Interviewer: The target is an ArsR family transcriptional regulator from Opitutae: MELIPIYECLCDPTRLRLLNVLAQGPLCVCHFQEILAEPQVKISKHLAYLRARGLVEVERQGNWMVYGLPAKPARELKANLACLQDCAQEDPVFKRDLARLKRLAPKFAETSPCGCS

The starting antibody Fv, numbered sequentially along each chain, is: VH: EVQLVQSGAEVKKPGSSVKVSCKASGGSISDAPISWVRQAPGQGLEWMGVIDPERDIQNYAQKFQGRVTITADESTSTAYMELSSLRSEDTAVYYCARQGHVTYILDSWGQGTLVTVSS VL: NFMLTQPHSVSESPGKTVTISCTRSSGDMFYFFVQWYQQRPGSAPTTVIYELYKRPSGVPDRFSGSIDSSSNSASLTISGLKTEDEADYYCQSHEVAEYVNVFGGGTKLTVL

Predicted complex (target, then binder):
């Protein structure tokens, strides 16, 4: 994986937020909109952008579309994700996203699969 | 729907090797990662390793590193697990299981293969 | 590298509630998927909880998953306990990447 494509993926606030959330563990696509408080169309566009460039993967689990980081990320991607996690620990936007993830996760288990349109 | 069918039970002598097969039907062996898990009599489940030909991944638990080899043959849709230098404590049921490449769920298990290591 | 620690056995009467814990030695348990498997003698394991909280189709809603961040543990709770619930239960979790899996030591549930 080349460094320039990785940096192009990382040069967007929404994509950094998506990657920060996914660094914690895999997540269904429709739950991102509640965590980031962003429209699902915008979320899906950014996830497709990241997927096309190998930064995220998707798995269908029943009616769920679950996104996650690659199981074996390229060395350059792994290094940049570690940097993001270190730098993001004090960022109020990333902290809010992770706090929302923790608060909402039990509710996600009680709701229907993705299909929120 | 992918189903996993394993080879039959084996009896082995200490110091030998065993190679257990895991054939996928209803899909390709490369459609999802395949993990191998063993269970000694009266004991718990123990993860041994995984292969994912699609993503060029092959990984083993530390305990088995150097003794286990996991391979796949896409032309026959079959994964294999080979364990060398067998000892009596390697007596176990060996399972293959299909694994989610994002979720890590082991959701489609083979029937298990009993390997007995006795002198 | 991390370990998952489960109690060796638990027992409870029919109709009651039992909770089986699974404590992770390192890394925040909440941020890793935890699966729970049920295994009866002579059978391969089957999933009863996945992704911390979710139930597969066909698993009764008396099975539930939870997490306790203060103890870094996940729990499987079975309410309205039935004799058919008598089995071995395993938690399973993973590292962030590289397909590495770890099972807990297993818990034998006895329904008395």
């Amino acid at each position: 994986m080349e460094l320039i494509p990785i940096y192009e993926c990382l040069c967007d606030p929404t994509r950094l937020r998506l990657l920060n959330v996914l660094a914690q563990g895999p997540l269904c696509v429709c739950h991102f909109q509640e965590i980031l408080a962003e429209p699902q169309v915008k979320i899906s566009k950014h996830l497709a952008y990241l997927r096309a460039r190998g930064l995220v993967e998707v798995e269908r689990q029943g009616n769920w579309m679950v996104y996650g980081l690659p199981a074996k990320p390229a060395r350059e991607l792994k290094a940049n994700l570690a940097c993001l996690q270190d730098c993001a620990q004090e960022d109020p936007v990333f902290k809010r996203d992770l706090a929302r993830l923790k608060r909402l996760a039990p509710k996600f288990a009680e709701t229907s699969p993705c299909g929120c349109s | 729907e992918v189903q996993l069918v394993q080879s039959g039970a084996e009896v082995k002598k200490p110091g030998s090797s065993v190679k257990v097969s895991c054939k996928a039907s209803g899909g390709s062996i490369s459609d999802a990662p395949i993990s191998w898990v063993r269970q000694a009599p009266g004991q718990g489940l123990e993860w041994m390793g995984v292969i994912d030909p699609e993503r060029d991944i092959q990984n083993y638990a530390q305990k088995f590193q150097g003794r286990v080899t996991i391979t796949a043959d896409e032309s026959t849709s079959t994964a294999y697990m080979e364990l060398s230098s067998l000892r009596s404590e390697d007596t176990a049921v060996y399972y293959c299981a299909r694994q989610g490449h994002v979720t890590y769920i082991l959701d489609s298990w083979g029937q298990g293969t009993l390997v007995t290591v006795s002198s | 590298n991390f370990m998952l620690t489960q109690p060796h056995s638990v027992s409870e009467s029919p109709g009651k509630t039992v909770t089986i814990s699974c404590t992770r030695s390192s890394g925040d348990m909440f941020y890793f998927f935890v699966q729970w498997y049920q295994q009866r003698p002579g059978s391969a394991p089957t999933t009863v909880i996945y992704e911390l909280y979710k139930r597969p189709s066909g698993v009764p809603d008396r099975f539930s998953g939870s997490i306790d961040s203060s103890s870094n543990s996940a729990s499987l709770t079975i309410s309205g306990l039935k004799t058919e619930d008598e089995a071995d239960y395993y938690c399973q979790s993973h590292e962030v990447a590289e397909y590495v899996n770890v099972f807990g030591g297993g818990t034998k549930l006895t329904v008395l």

Designer: All structures and binding outcomes here are computed, not measured.

Interviewer: The first round makes H:G100N and H:V102Y in the heavy chain's CDR-H3. The glycine grazes target E59, while the valine touches target P26, E57 through E59, V66 and Y67. Suppose both swaps are present. Is this a poorer binder?

Designer: Yes, a far poorer one in the prediction, with no reliable pose. Tyrosine may overfill the valine's space, but either swap could be responsible.

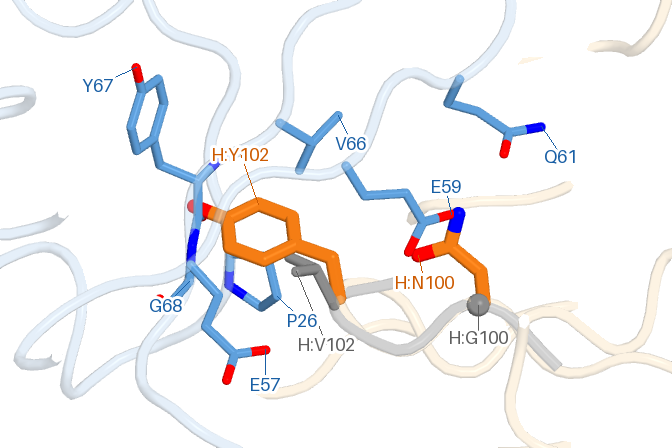
H:G100N and H:V102Y overlaid on the earlier pose near E59 and V66, with old side chains gray, new ones orange and target residues blue. Dashes in these pictures mark polar contacts in a single prediction; only those that persist from model to model count as bonds in the text.

Interviewer: In the light chain's CDR-L1, L:F33 rests against target P26. How would you describe the impact of L:F33Y?

Designer: Positive, most likely. The ring keeps its contact, and the added hydroxyl probably helps through a new hydrogen bond to P26's backbone. This becomes the template, the design carried forward.

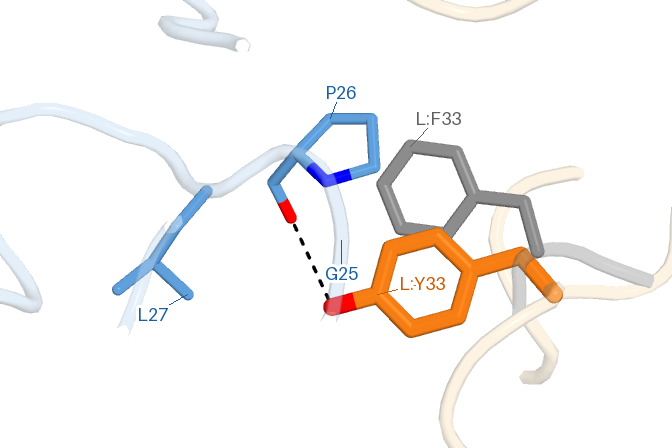
L:F33Y beside target G25, P26 and L27.

Interviewer: H:R55 in CDR-H2 forms a salt bridge with target E57, and L:Y31 touches target Q24 and K102. Characterise the outcome of H:R55E with L:Y31F.

Designer: Severely impaired binding is predicted, and no dependable pose emerges. Glutamate probably repels E57, though losing the tyrosine hydroxyl could also matter.

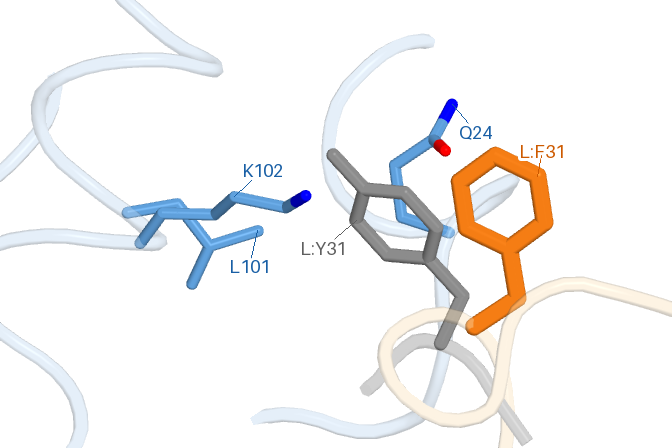
L:Y31F overlaid on the earlier pose near target Q24, L101 and K102.

Interviewer: Would L:Y31D with L:Y33N, replacing the rings against target Q24, K102 and P26, hurt binding?

Designer: Yes, it's predicted to hurt badly. The binder cannot be placed with confidence; presumably short polar side chains cannot cover the surface those rings do.

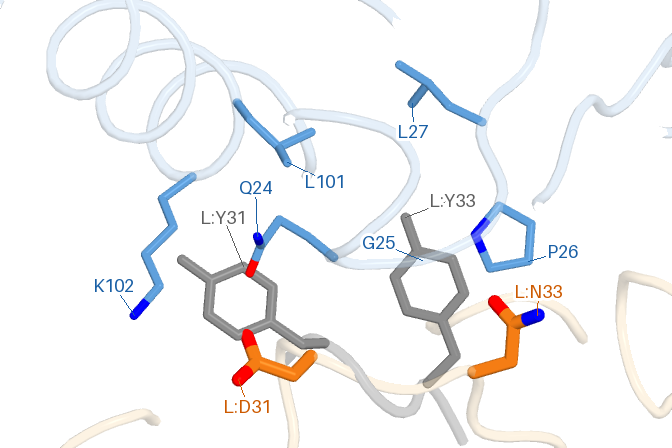
L:Y31D and L:Y33N overlaid on the earlier pose near target Q24, P26 and K102.

Interviewer: H:H101 and H:T103 hydrogen-bond to the target strand at V58 and E59. Claim: H:H101S with H:T103H beats the template. Agree or disagree?

Designer: Disagree; it's expected to bind far worse. There is no trustworthy pose, but shrinking one side chain and enlarging the other may spoil the fit along that strand.

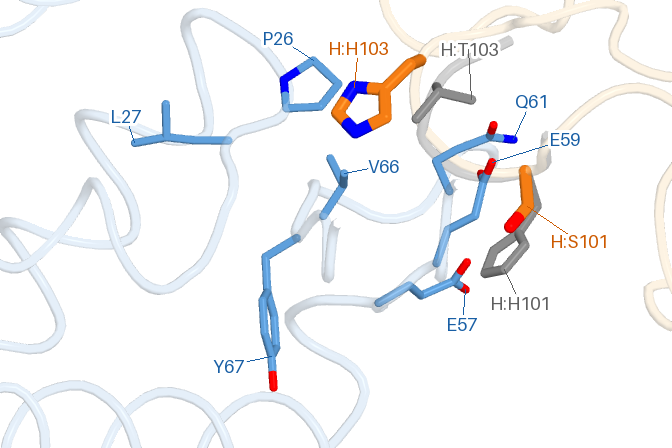
H:H101S and H:T103H overlaid on the earlier pose near target E57, E59 and V66.

Interviewer: L:F30 lies against the target helix at L101, K102 and A105. Suppose L:F30Y is present. Is the binder poorer?

Designer: Yes, poorer as modelled. The ring now meets A105 and P106, and L:D28 loses its salt bridge to K102. The hydroxyl may be awkward in the phenylalanine's niche.

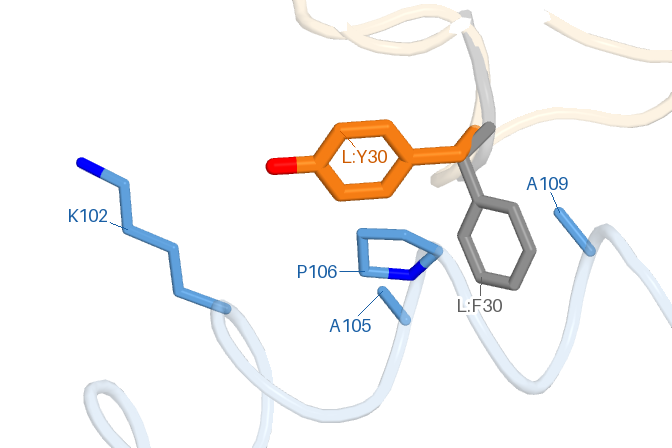
L:F30Y near target K102, A105 and P106, with the old binder overlaid on the new pose.

Interviewer: L:A97 in CDR-L3 only brushes target A71. What is the impact of L:A97L together with L:F30Y at that helix contact?

Designer: Strongly positive, most likely, and both enter the template. Leucine reaches target L69, P73, K78 and L81, while L:Y30 meets target Q24. Since L:F30Y alone fares worse, leucine appears to drive the gain, probably by filling a largely hydrophobic patch that alanine cannot reach.

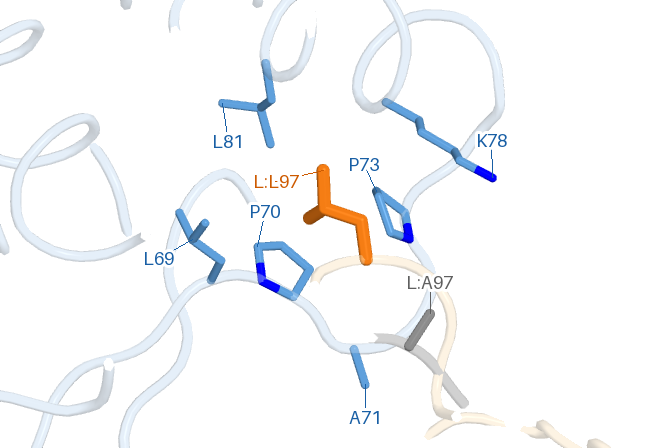
L:A97L among target L69, P73, K78 and L81.

Interviewer: Characterise L:Y30G with L:L97F, replacing the ring against Q24 and the leucine in that patch.

Designer: Greatly impaired predicted binding. The pose moves, glycine hardly reaches target A105, and phenylalanine misses K78 and L81. Losing a ring and loosening CDR-L1 could matter as much as the added bulk.

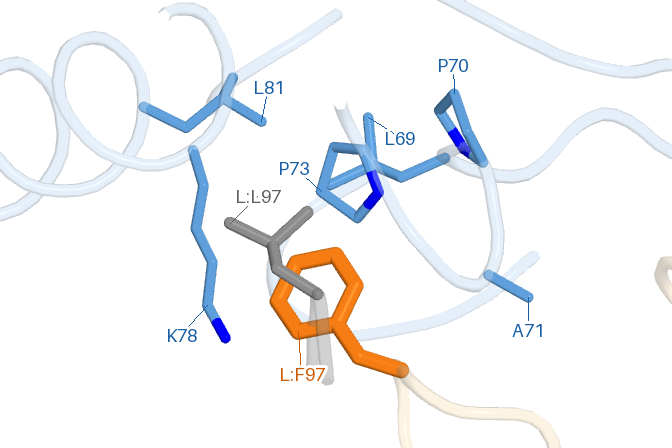
L:L97F near target L69, A71 and P73.

Interviewer: H:G100 skims target E59, and L:Y53 in CDR-L2 touches target A105, P106 and A109. Would H:G100H with L:Y53M hurt?

Designer: Yes, it's predicted to. Methionine keeps the same partners. Histidine hydrogen-bonds to E59, but H:T103 loses its own bonds there, which suggests a poor trade.

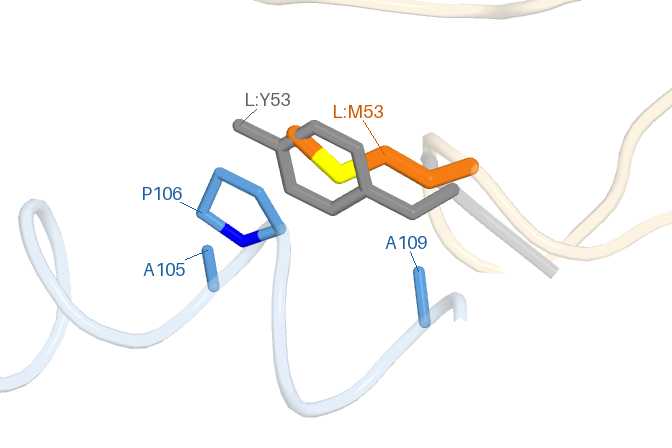
L:Y53M beside target A105, P106 and A109.

Interviewer: L:M29 grazes target Q24, while L:E51 touches target P26 and hydrogen-bonds to Q61. Claim: L:M29S with L:E51T beats the template. Agree?

Designer: Agree, it's predicted to bind better and becomes the template. Serine only brushes target K102, and threonine has no consistent partner. CDR-H3 gains contacts with target V66 and Y67 but loses others, so the contacts don't clearly explain the improvement.

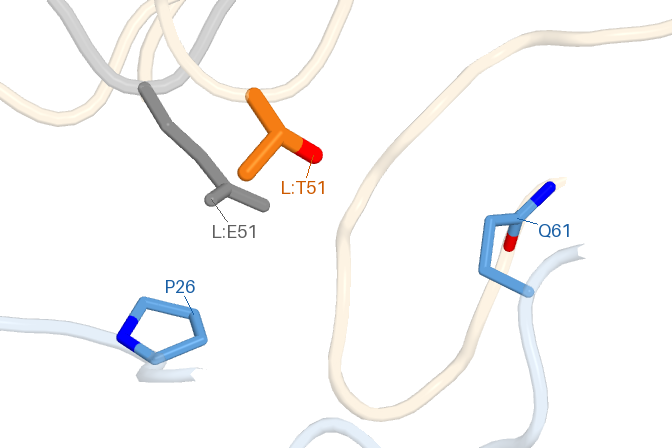
L:E51T near target P26 and Q61.

Interviewer: H:N59 in CDR-H2 leans on and hydrogen-bonds to target K72; L:Y30 now touches target Q24, L98 and K102. Suppose H:N59T and L:Y30F are present. A poorer binder?

Designer: Yes, by prediction. Threonine keeps the hydrogen bond without the packing, and phenylalanine retains only K102. Either loss might account for it.

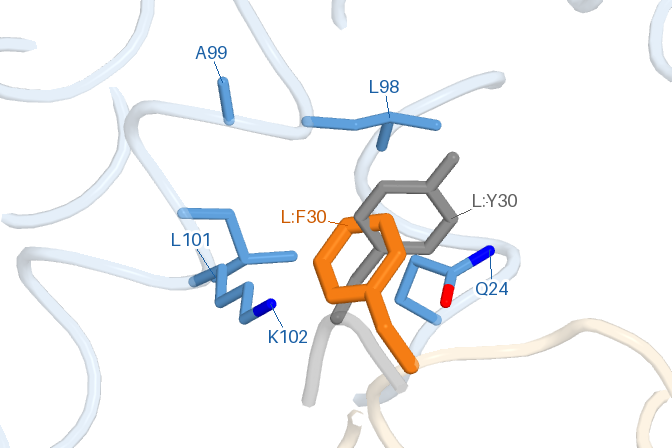
L:Y30F near target Q24, L98 and K102.

Interviewer: H:I105 in CDR-H3 sits against target Q61. How would you describe the impact of H:I105P?

Designer: Strongly negative, most likely. Proline scarcely reaches Q61, and hydrogen bonds from H:H101 to target E57 and H:T103 to target E59 disappear. Its constrained backbone probably distorts the loop.

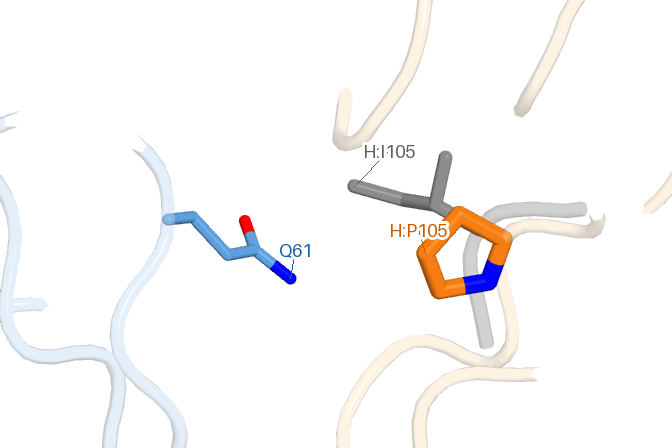
H:I105P beside target Q61.

Interviewer: H:H101 bonds to target E57 and E59, and L:L97 nestles against target L69, P73 and L81. Characterise H:H101R with L:L97Y.

Designer: Sharply impaired binding, as computed. Arginine keeps only the backbone bond to E59, whereas tyrosine still covers the patch. That points toward the lost histidine, though the pairing leaves it uncertain.

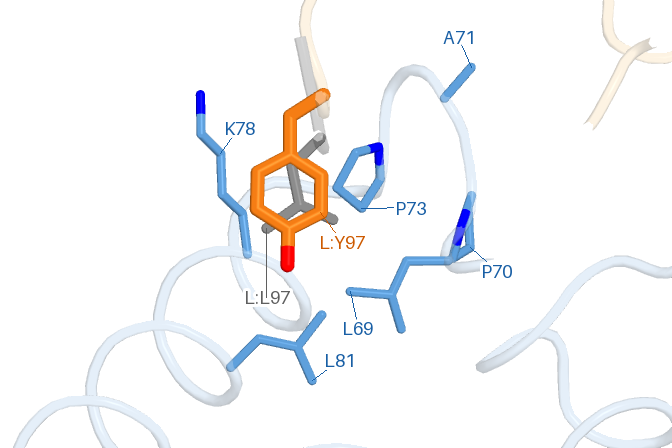
L:L97Y among target L69, P73, K78 and L81.

Interviewer: L:Y53 now rests on target F108 and A109, with L:L97 in its patch. Would L:Y53F with L:L97F hurt?

Designer: No, likely no real effect, so the template stays. L:F53 relocates to target Q61, W64, V66 and P113, while L:F97 keeps leucine's partners and adds K78. The patch apparently can accommodate a ring.

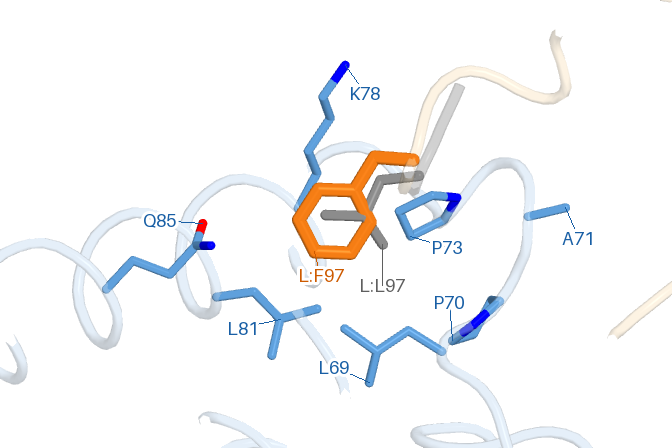
L:L97F among target L69, P73, K78 and L81.

Interviewer: Which design is best overall?

Designer: The one carrying L:M29S, L:F30Y, L:F33Y, L:E51T and L:A97L, predicted to bind far better than the start: VH: EVQLVQSGAEVKKPGSSVKVSCKASGGSISDAPISWVRQAPGQGLEWMGVIDPERDIQNYAQKFQGRVTITADESTSTAYMELSSLRSEDTAVYYCARQGHVTYILDSWGQGTLVTVSS VL: NFMLTQPHSVSESPGKTVTISCTRSSGDSYYFYVQWYQQRPGSAPTTVIYTLYKRPSGVPDRFSGSIDSSSNSASLTISGLKTEDEADYYCQSHEVLEYVNVFGGGTKLTVL

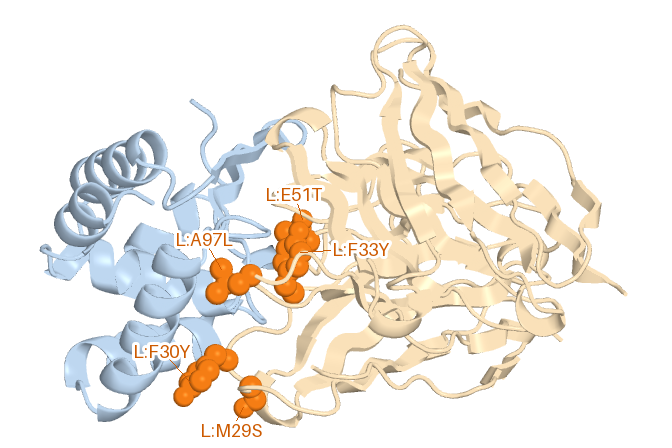
The final complex, with the target pale blue, the binder pale orange and side chains that differ from the start as orange spheres.

Interviewer: What does this target want from a binder?

Designer: The predictions favor a sizeable hydrophobic side chain, such as L:L97, against target L69, P73 and L81. They favor tyrosines L:Y31 and L:Y33 around target P26, with L:Y30 faring well only alongside the larger residue at L:97.

Along the target strand from E57 to Q61, they favor keeping positively charged H:R55, hydrogen-bonding H:H101 and H:T103, and aliphatic H:V102 and H:I105, with little H:G100 alongside. H:N59 supplies a polar partner for target K72.

They argue against proline at H:105 and, less certainly because those swaps come in pairs, against an acid facing E57, extra bulk in CDR-H3 and stripping the rings from CDR-L1.